Q: The target is an archaeal aromatic ring hydroxylating enzyme, possibly just one domain of it: MSLEEKIREKLKGIIDPELGLNIVDLGLIYELKVDNGKALIRMSLTTPACPYGPKILSDAKKAVENVPGVKEARVEITFNPPWNPSMASDEVKAMFENII

The starting minibinder is: MTKEELIKKLQEIRTKLVENKDSISEEDLKDYIKETYELILDYYKKEDDYDHYKKRLDKFQNIKNFEKRYRNHVIFLRLIIILLEQ

Here is the predicted structure of the unmutated complex.
Amino acid sequence: MSLEEKIREKLKGIIDPELGLNIVDLGLIYELKVDNGKALIRMSLTTPACPYGPKILSDAKKAVENVPGVKEARVEITFNPPWNPSMASDEVKAMFENII
Amino acid sequence: MTKEELIKKLQEIRTKLVENKDSISEEDLKDYIKETYELILDYYKKEDDYDHYKKRLDKFQNIKNFEKRYRNHVIFLRLIIILLEQ
């Protein structure tokens, strides 16, 4: 597995506590780059008003830092574009379609 | 009411559901679902989306399993708020 793939798998352990779904399957990881062991993650939250945002960000940074081969991690929050349910994985999108 | 007022009221309901997850009764959930339906249908009463939301709300008010009904309603509230904010 590439270092990027290892990072993505680690990020699947991070759950949005309001939806009960992991941040990767929700489509919250907008950009994941690794260069010389330096990881940059640009991600979003399902809403800017999410009270769990700081914890999700902190957990994501720690998870990426714990991947062997990562020397440093930078995790940035963006709402441009705002998160949309269509960004989720096909499985999660199917679940949303049955609900909405 | 305005769209912004509807969004605030729906956010308040969702917050109460999430904060009281472990203590919410079947009667409480029923009341919150009813309140949500009344807000949405009142907002859309004379617009093209009324029949759409009425069908969806009717479908989900009849879910028999309590924990499934709770989870689906919490998710529904997040999704509808996101759609309204677009």

A: All structures and changes in binding described here are predicted, not measured.

Q: What does R to N at binder position 78 do to the strength of the complex?

A: It is predicted to weaken it. R78, in the binder's fourth helix, forms a salt bridge with target E18 and rests against L19 and T47. With asparagine, no reliable bound arrangement emerges, perhaps because it lacks arginine's reach and charge. The starting design remains the reference.

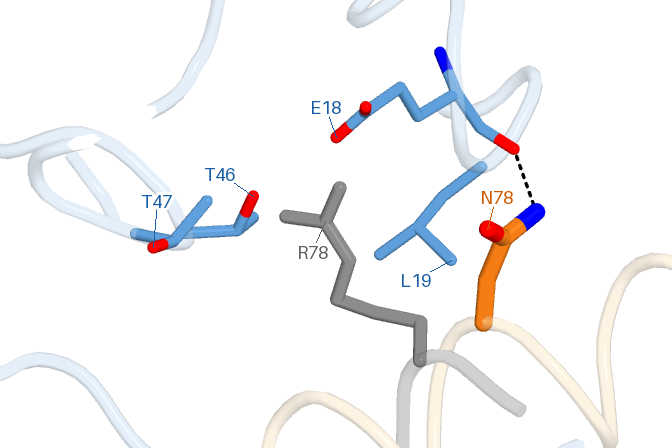
R to N at position 78 near target E18, L19 and T47, with the old side chain gray, the new one orange and target residues blue. Throughout, dashed lines are the polar contacts of just the one model drawn; the text counts only contacts that most of the models share.

Q: Does combining V to I at position 74 with F to H at position 76 weaken or strengthen the association?

A: It weakens it, by prediction. In the fourth helix, V74 grazes target E18 and F76 lies against I100. The variant's placement is uncertain. Polar histidine may suit I100 poorly, but either substitution could be responsible.

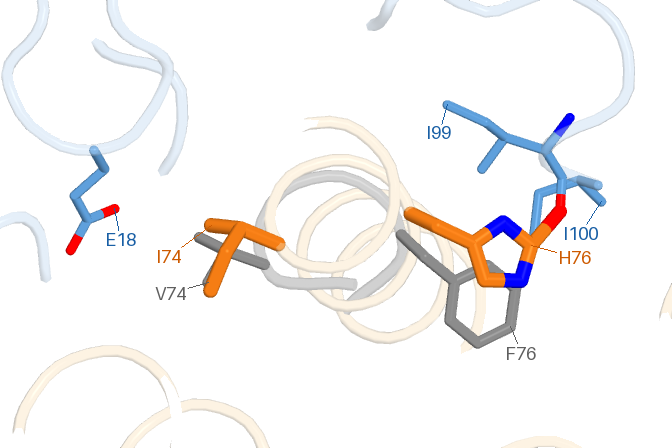
V to I at position 74 and F to H at position 76, with target E18, I99 and I100.

Q: Would L to E at position 79 be preferred over the reference?

A: No, the reference is expected to bind better. L79 nestles among target P85, F96 and I100, while the glutamate variant cannot be placed reliably. Burying a charge among these nonpolar residues is probably costly.

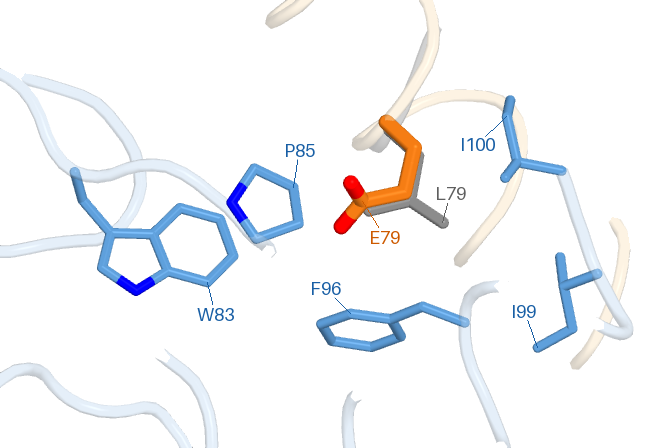
L to E at position 79, overlaid on the reference pose, with target P85, F96 and I100.

Q: Would I to L at position 82 with Q to D at position 86 make a stronger or weaker candidate?

A: Weaker, the predictions suggest. I82 leans on target W83, and the binder's terminal Q86 has no lasting contact. The variant finds no clear pose. Leucine may fit the tryptophan less well, though the added charge could also matter.

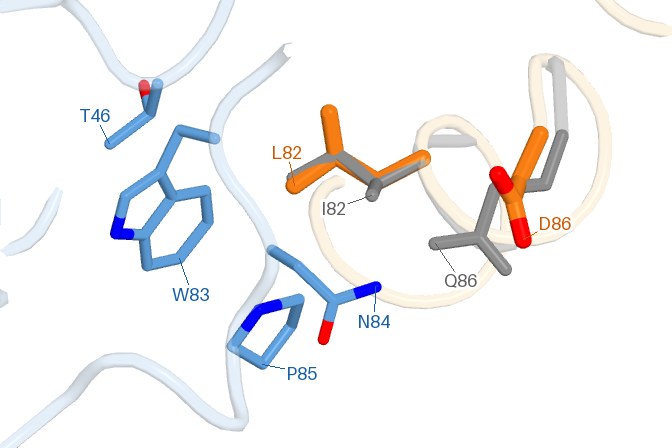
I to L at position 82 and Q to D at position 86, overlaid on the reference pose, near target W83 and P85.

Q: What's the effect of R to L at position 78 on binding?

A: Negative, as modelled. Leucine could in principle pack against target L19 as arginine does, but it cannot pair with E18, and the binding mode becomes uncertain. Nonpolar bulk alone seems insufficient.

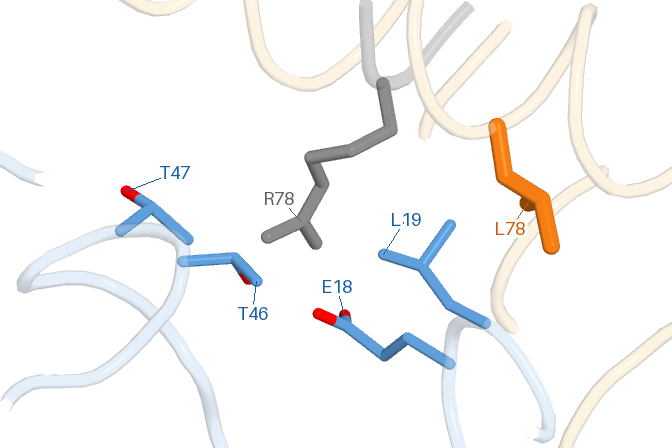
R to L at position 78, with target E18, L19 and T47.

Q: What do R to M at position 56 and L to W at position 83 do to the complex?

A: They are predicted to weaken it. R56, in the third helix, and L83, in the fourth, both touch the target's last residue, I100, and R56 also hydrogen bonds to its backbone. No dependable pose remains. Methionine's side chain cannot donate that bond and tryptophan may crowd the site, but their effects are not separated.

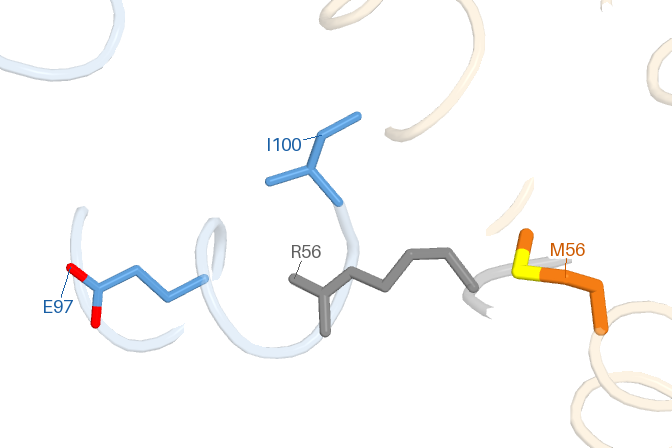
R to M at position 56, overlaid on the reference pose, with target E97 and I100.

Q: Does K to F at position 59 with L to W at position 79 weaken or strengthen the association?

A: The computed association weakens. K59, in the third helix, only brushes target N98, whereas L79 sits among P85, F96 and I100. The variant has no convincing fit. Tryptophan may be too large there, although F59 could contribute.

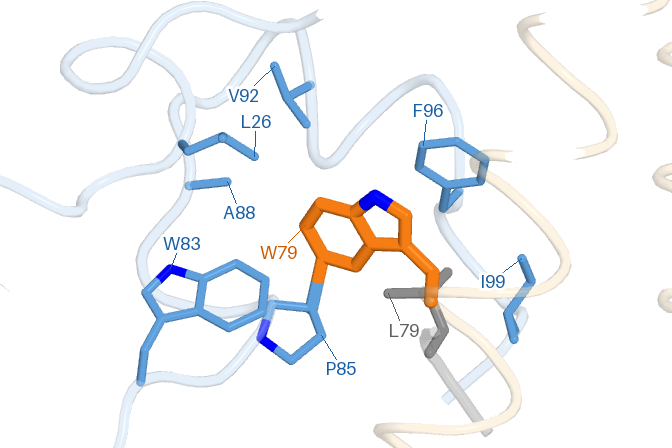
L to W at position 79, with target W83, P85, F96 and I99.

Q: Would I to G at position 75 be preferred for engaging the target?

A: No, predicted binding favors the reference. I75 contacts target L19, F96 and I99, spanning a loop and a helix. With glycine the pose is unresolved, plausibly because that packing disappears and the binder's helix becomes more flexible.

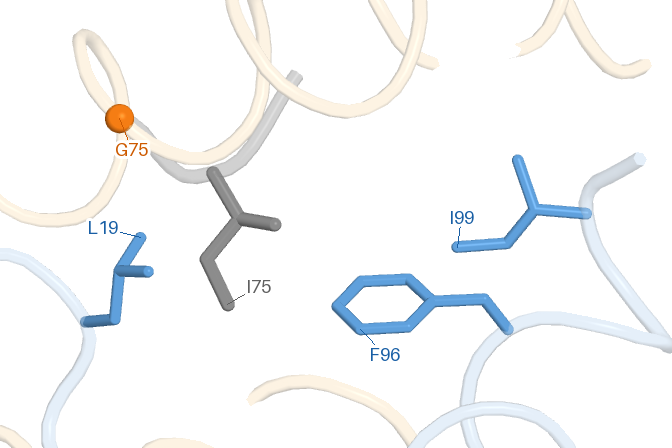
I to G at position 75, with target L19, F96 and I99.

Q: Would I to L at position 80 make a stronger or weaker candidate?

A: Stronger, by prediction, and it becomes the reference. I80 packs against target I100, which L80 only skims. Elsewhere, binder Y53 gains contact with I100 and V74 with E18, while R56 loses its hydrogen bond to the I100 backbone. Leucine may help indirectly, by letting neighboring residues settle against the target.

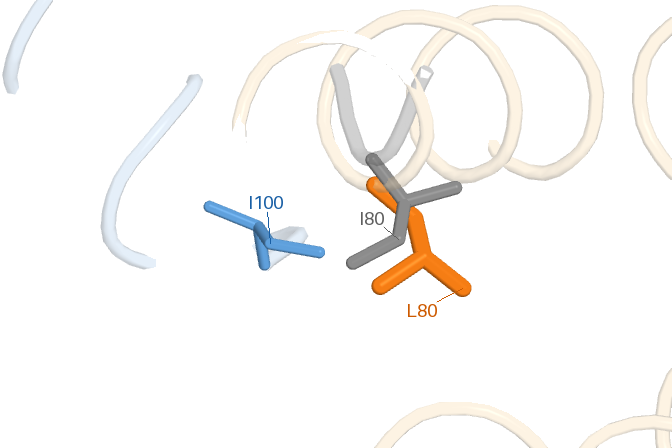
I to L at position 80, with target I100.

Q: What's the effect of R to K at position 56?

A: Negative, in the prediction. R56 now hydrogen bonds to the backbone of target E97 and N98 and touches I100. Lysine keeps the N98 bond and touches I99 and I100, but loses E97. Binder Y53 also leaves I100, and R71 leaves L19 and G20. Arginine's broad tip seems better suited to this backbone than charge alone.

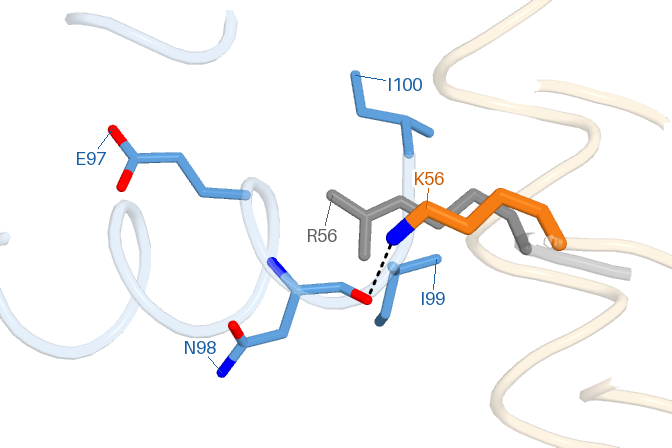
R to K at position 56, with target E97, N98, I99 and I100.

Q: What does F to L at position 76 do to the strength of the complex?

A: It weakens it greatly, as computed. F76 rests on target I100, and with leucine the binder has no trustworthy placement. A smaller nonpolar side chain apparently cannot replace the ring.

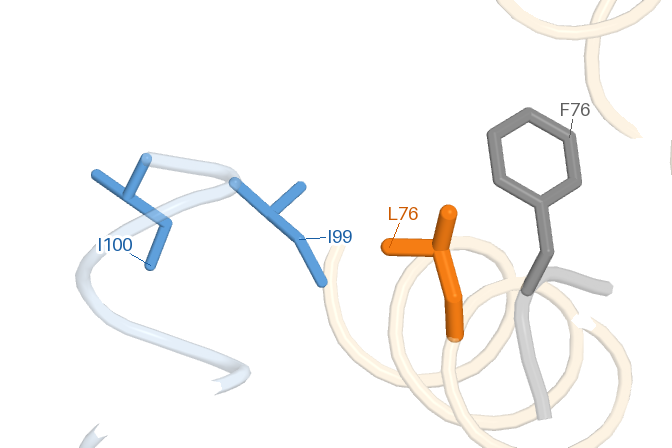
F to L at position 76, with target I99 and I100.

Q: Does K to Y at position 21 with L to K at position 80 weaken or strengthen the association?

A: It is predicted to weaken it sharply. K21, in a binder loop, grazes target P17, as L80 does I100. The variant's pose is unclear. Lysine may disturb the nonpolar packing around I100, but tyrosine's share is unknown.

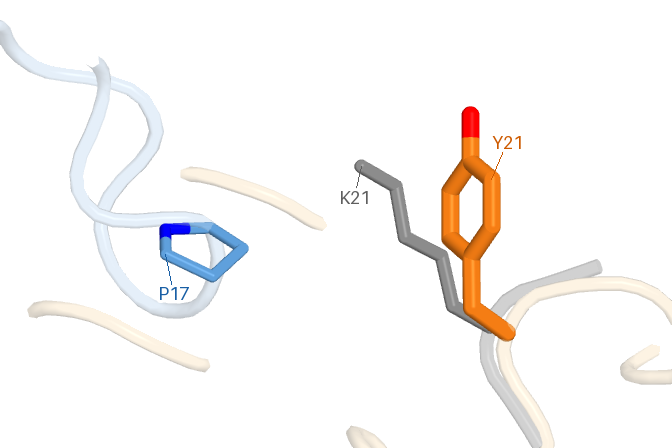
K to Y at position 21, overlaid on the reference pose, with target P17.

Q: Would F to I at position 76 be preferred over the reference?

A: No, the reference should bind far better, by prediction. Isoleucine gives no reliable pose to replace phenylalanine's packing on target I100. Together with the leucine and histidine variants, this suggests a need for a large nonpolar ring.

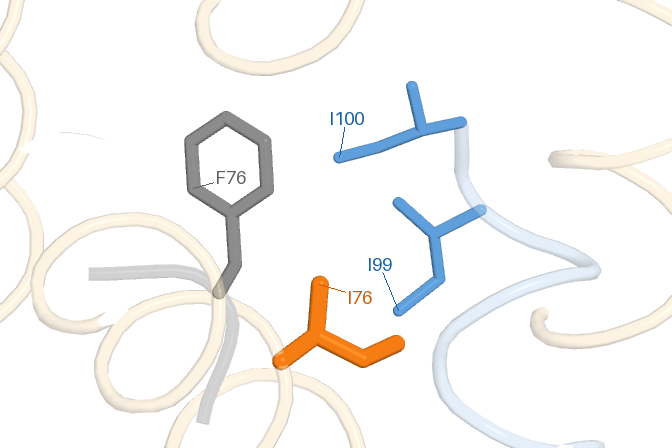
F to I at position 76, with target I99 and I100.

Q: Would L to V at position 79 make a stronger or weaker candidate?

A: Much weaker, as modelled, with no settled binding mode. Valine is probably too short to reach target P85, F96 and I100 as leucine does. Size seems to matter here as well as nonpolar character.

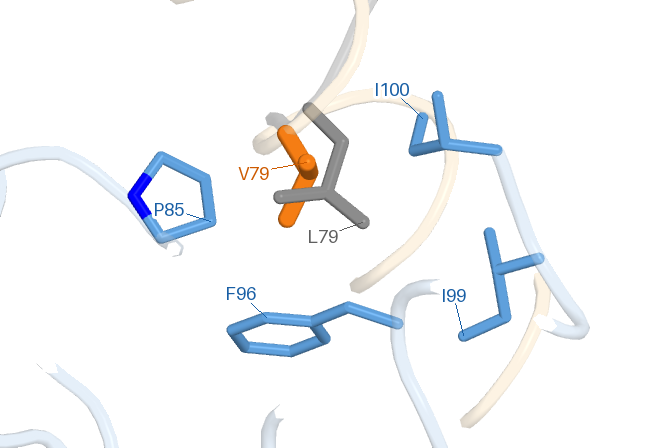
L to V at position 79, with target P85, F96 and I100.

Q: What's the effect of Q to E at position 11 with N to D at position 65?

A: Positive, by prediction, and both carry forward into the reference. Position 11 is in the first helix and 65 in a loop. Each gains a negative charge, but neither steadily touches the target before or after, so contacts do not explain the gain.

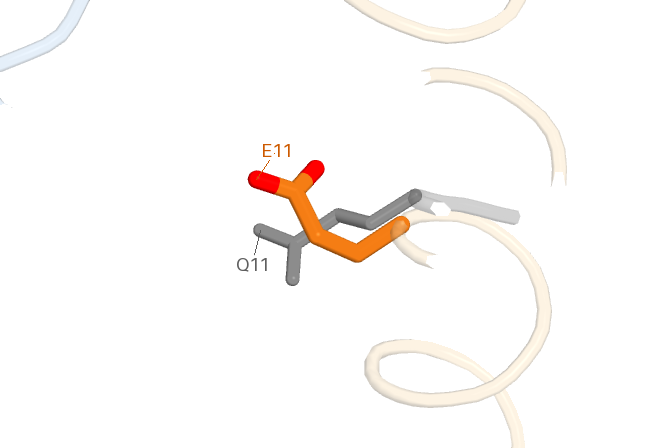
Q to E at position 11, with no target residue near enough to draw.

Q: What does R to Y at position 78 do to the complex?

A: It weakens it considerably, in the prediction. Tyrosine keeps target L19, packs against T46 and hydrogen bonds to T46 and the T47 backbone, but gives up the E18 salt bridge. Binder F76 gains I99, yet R14 loses packing on E18, and R56 and R71 lose bonds to the N98 and P17 backbone. The new contacts seem to come at the wider interface's expense.

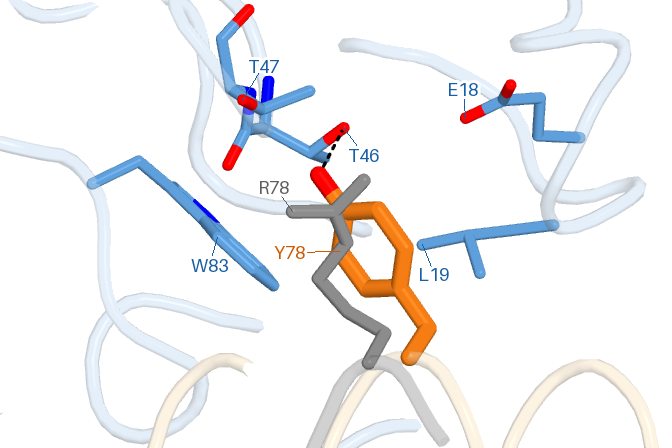
R to Y at position 78, with target E18, L19, T46 and T47.

Q: Does F to I at position 60 weaken or strengthen the association?

A: It is predicted to strengthen it, and this variant becomes the reference. F60, in the third helix, touches target I99, whereas I60 has no persistent target contact. Losing a contact does not itself explain the improvement.

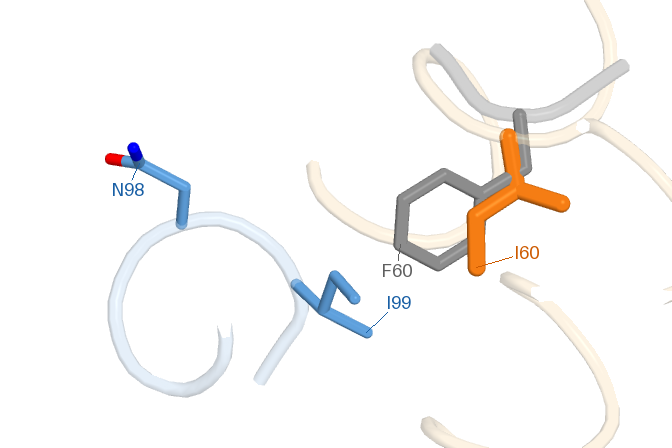
F to I at position 60, with target N98 and I99.

Q: Would R to K at position 56 with R to Y at position 78 be preferred?

A: No, the reference is expected to bind far better. Lysine keeps arginine's bond to the target E97 backbone and its I100 contact, adding I99. R78 now touches L19 and T47 without a salt bridge, and tyrosine retains only L19. Binder R14 and V74 both lose E18, including R14's salt bridge. Each substitution also lowered predicted binding alone, and tyrosine may again be unsettling the E18 region.

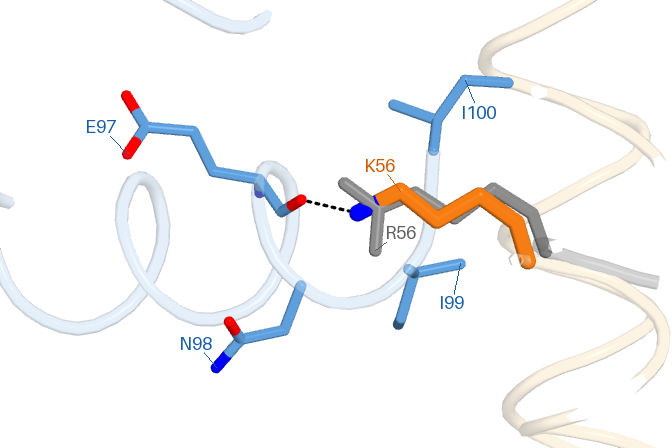
R to K at position 56, with target E97, N98, I99 and I100.

Q: Which design is best overall?

A: The one carrying Q to E at position 11, F to I at 60, N to D at 65 and I to L at 80. It has a confidently modelled interface and is predicted to bind far better than the start: MTKEELIKKLEEIRTKLVENKDSISEEDLKDYIKETYELILDYYKKEDDYDHYKKRLDKIQNIKDFEKRYRNHVIFLRLLIILLEQ

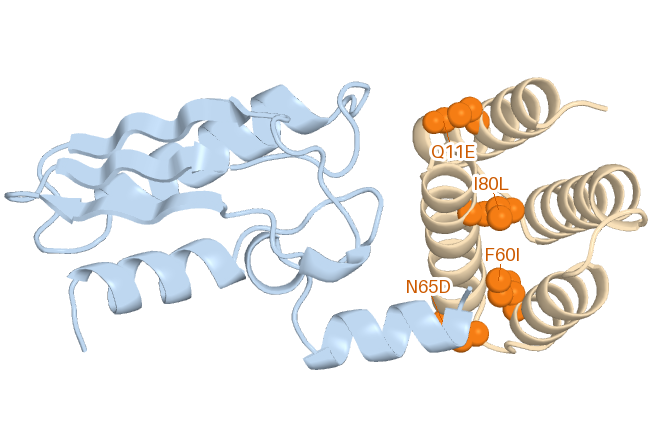
The final complex, with the target pale blue, the binder pale orange and side chains that differ from the start as orange spheres.

Q: What does this target want from a binder?

A: The predictions favor a closely fitted nonpolar face on the fourth helix: isoleucine at 75 against target L19, F96 and I99, phenylalanine at 76 against I99 and I100, and leucine at 79 among P85, F96 and I100. Binder L80 and I82 extend that face toward I100 and W83.

Around it, they favor arginine at 56 for the target backbone near E97, and at 78 beside L19 and T47. Binder R14, never substituted, pairs with target E18 in the final model. Isoleucine at 60 and the acidic pair at 11 and 65 are favored without steady target contact.

They argue against shrinking 75, 76 or 79, putting a charge at 79, and replacing R56 or R78, even with a side chain that makes new contacts.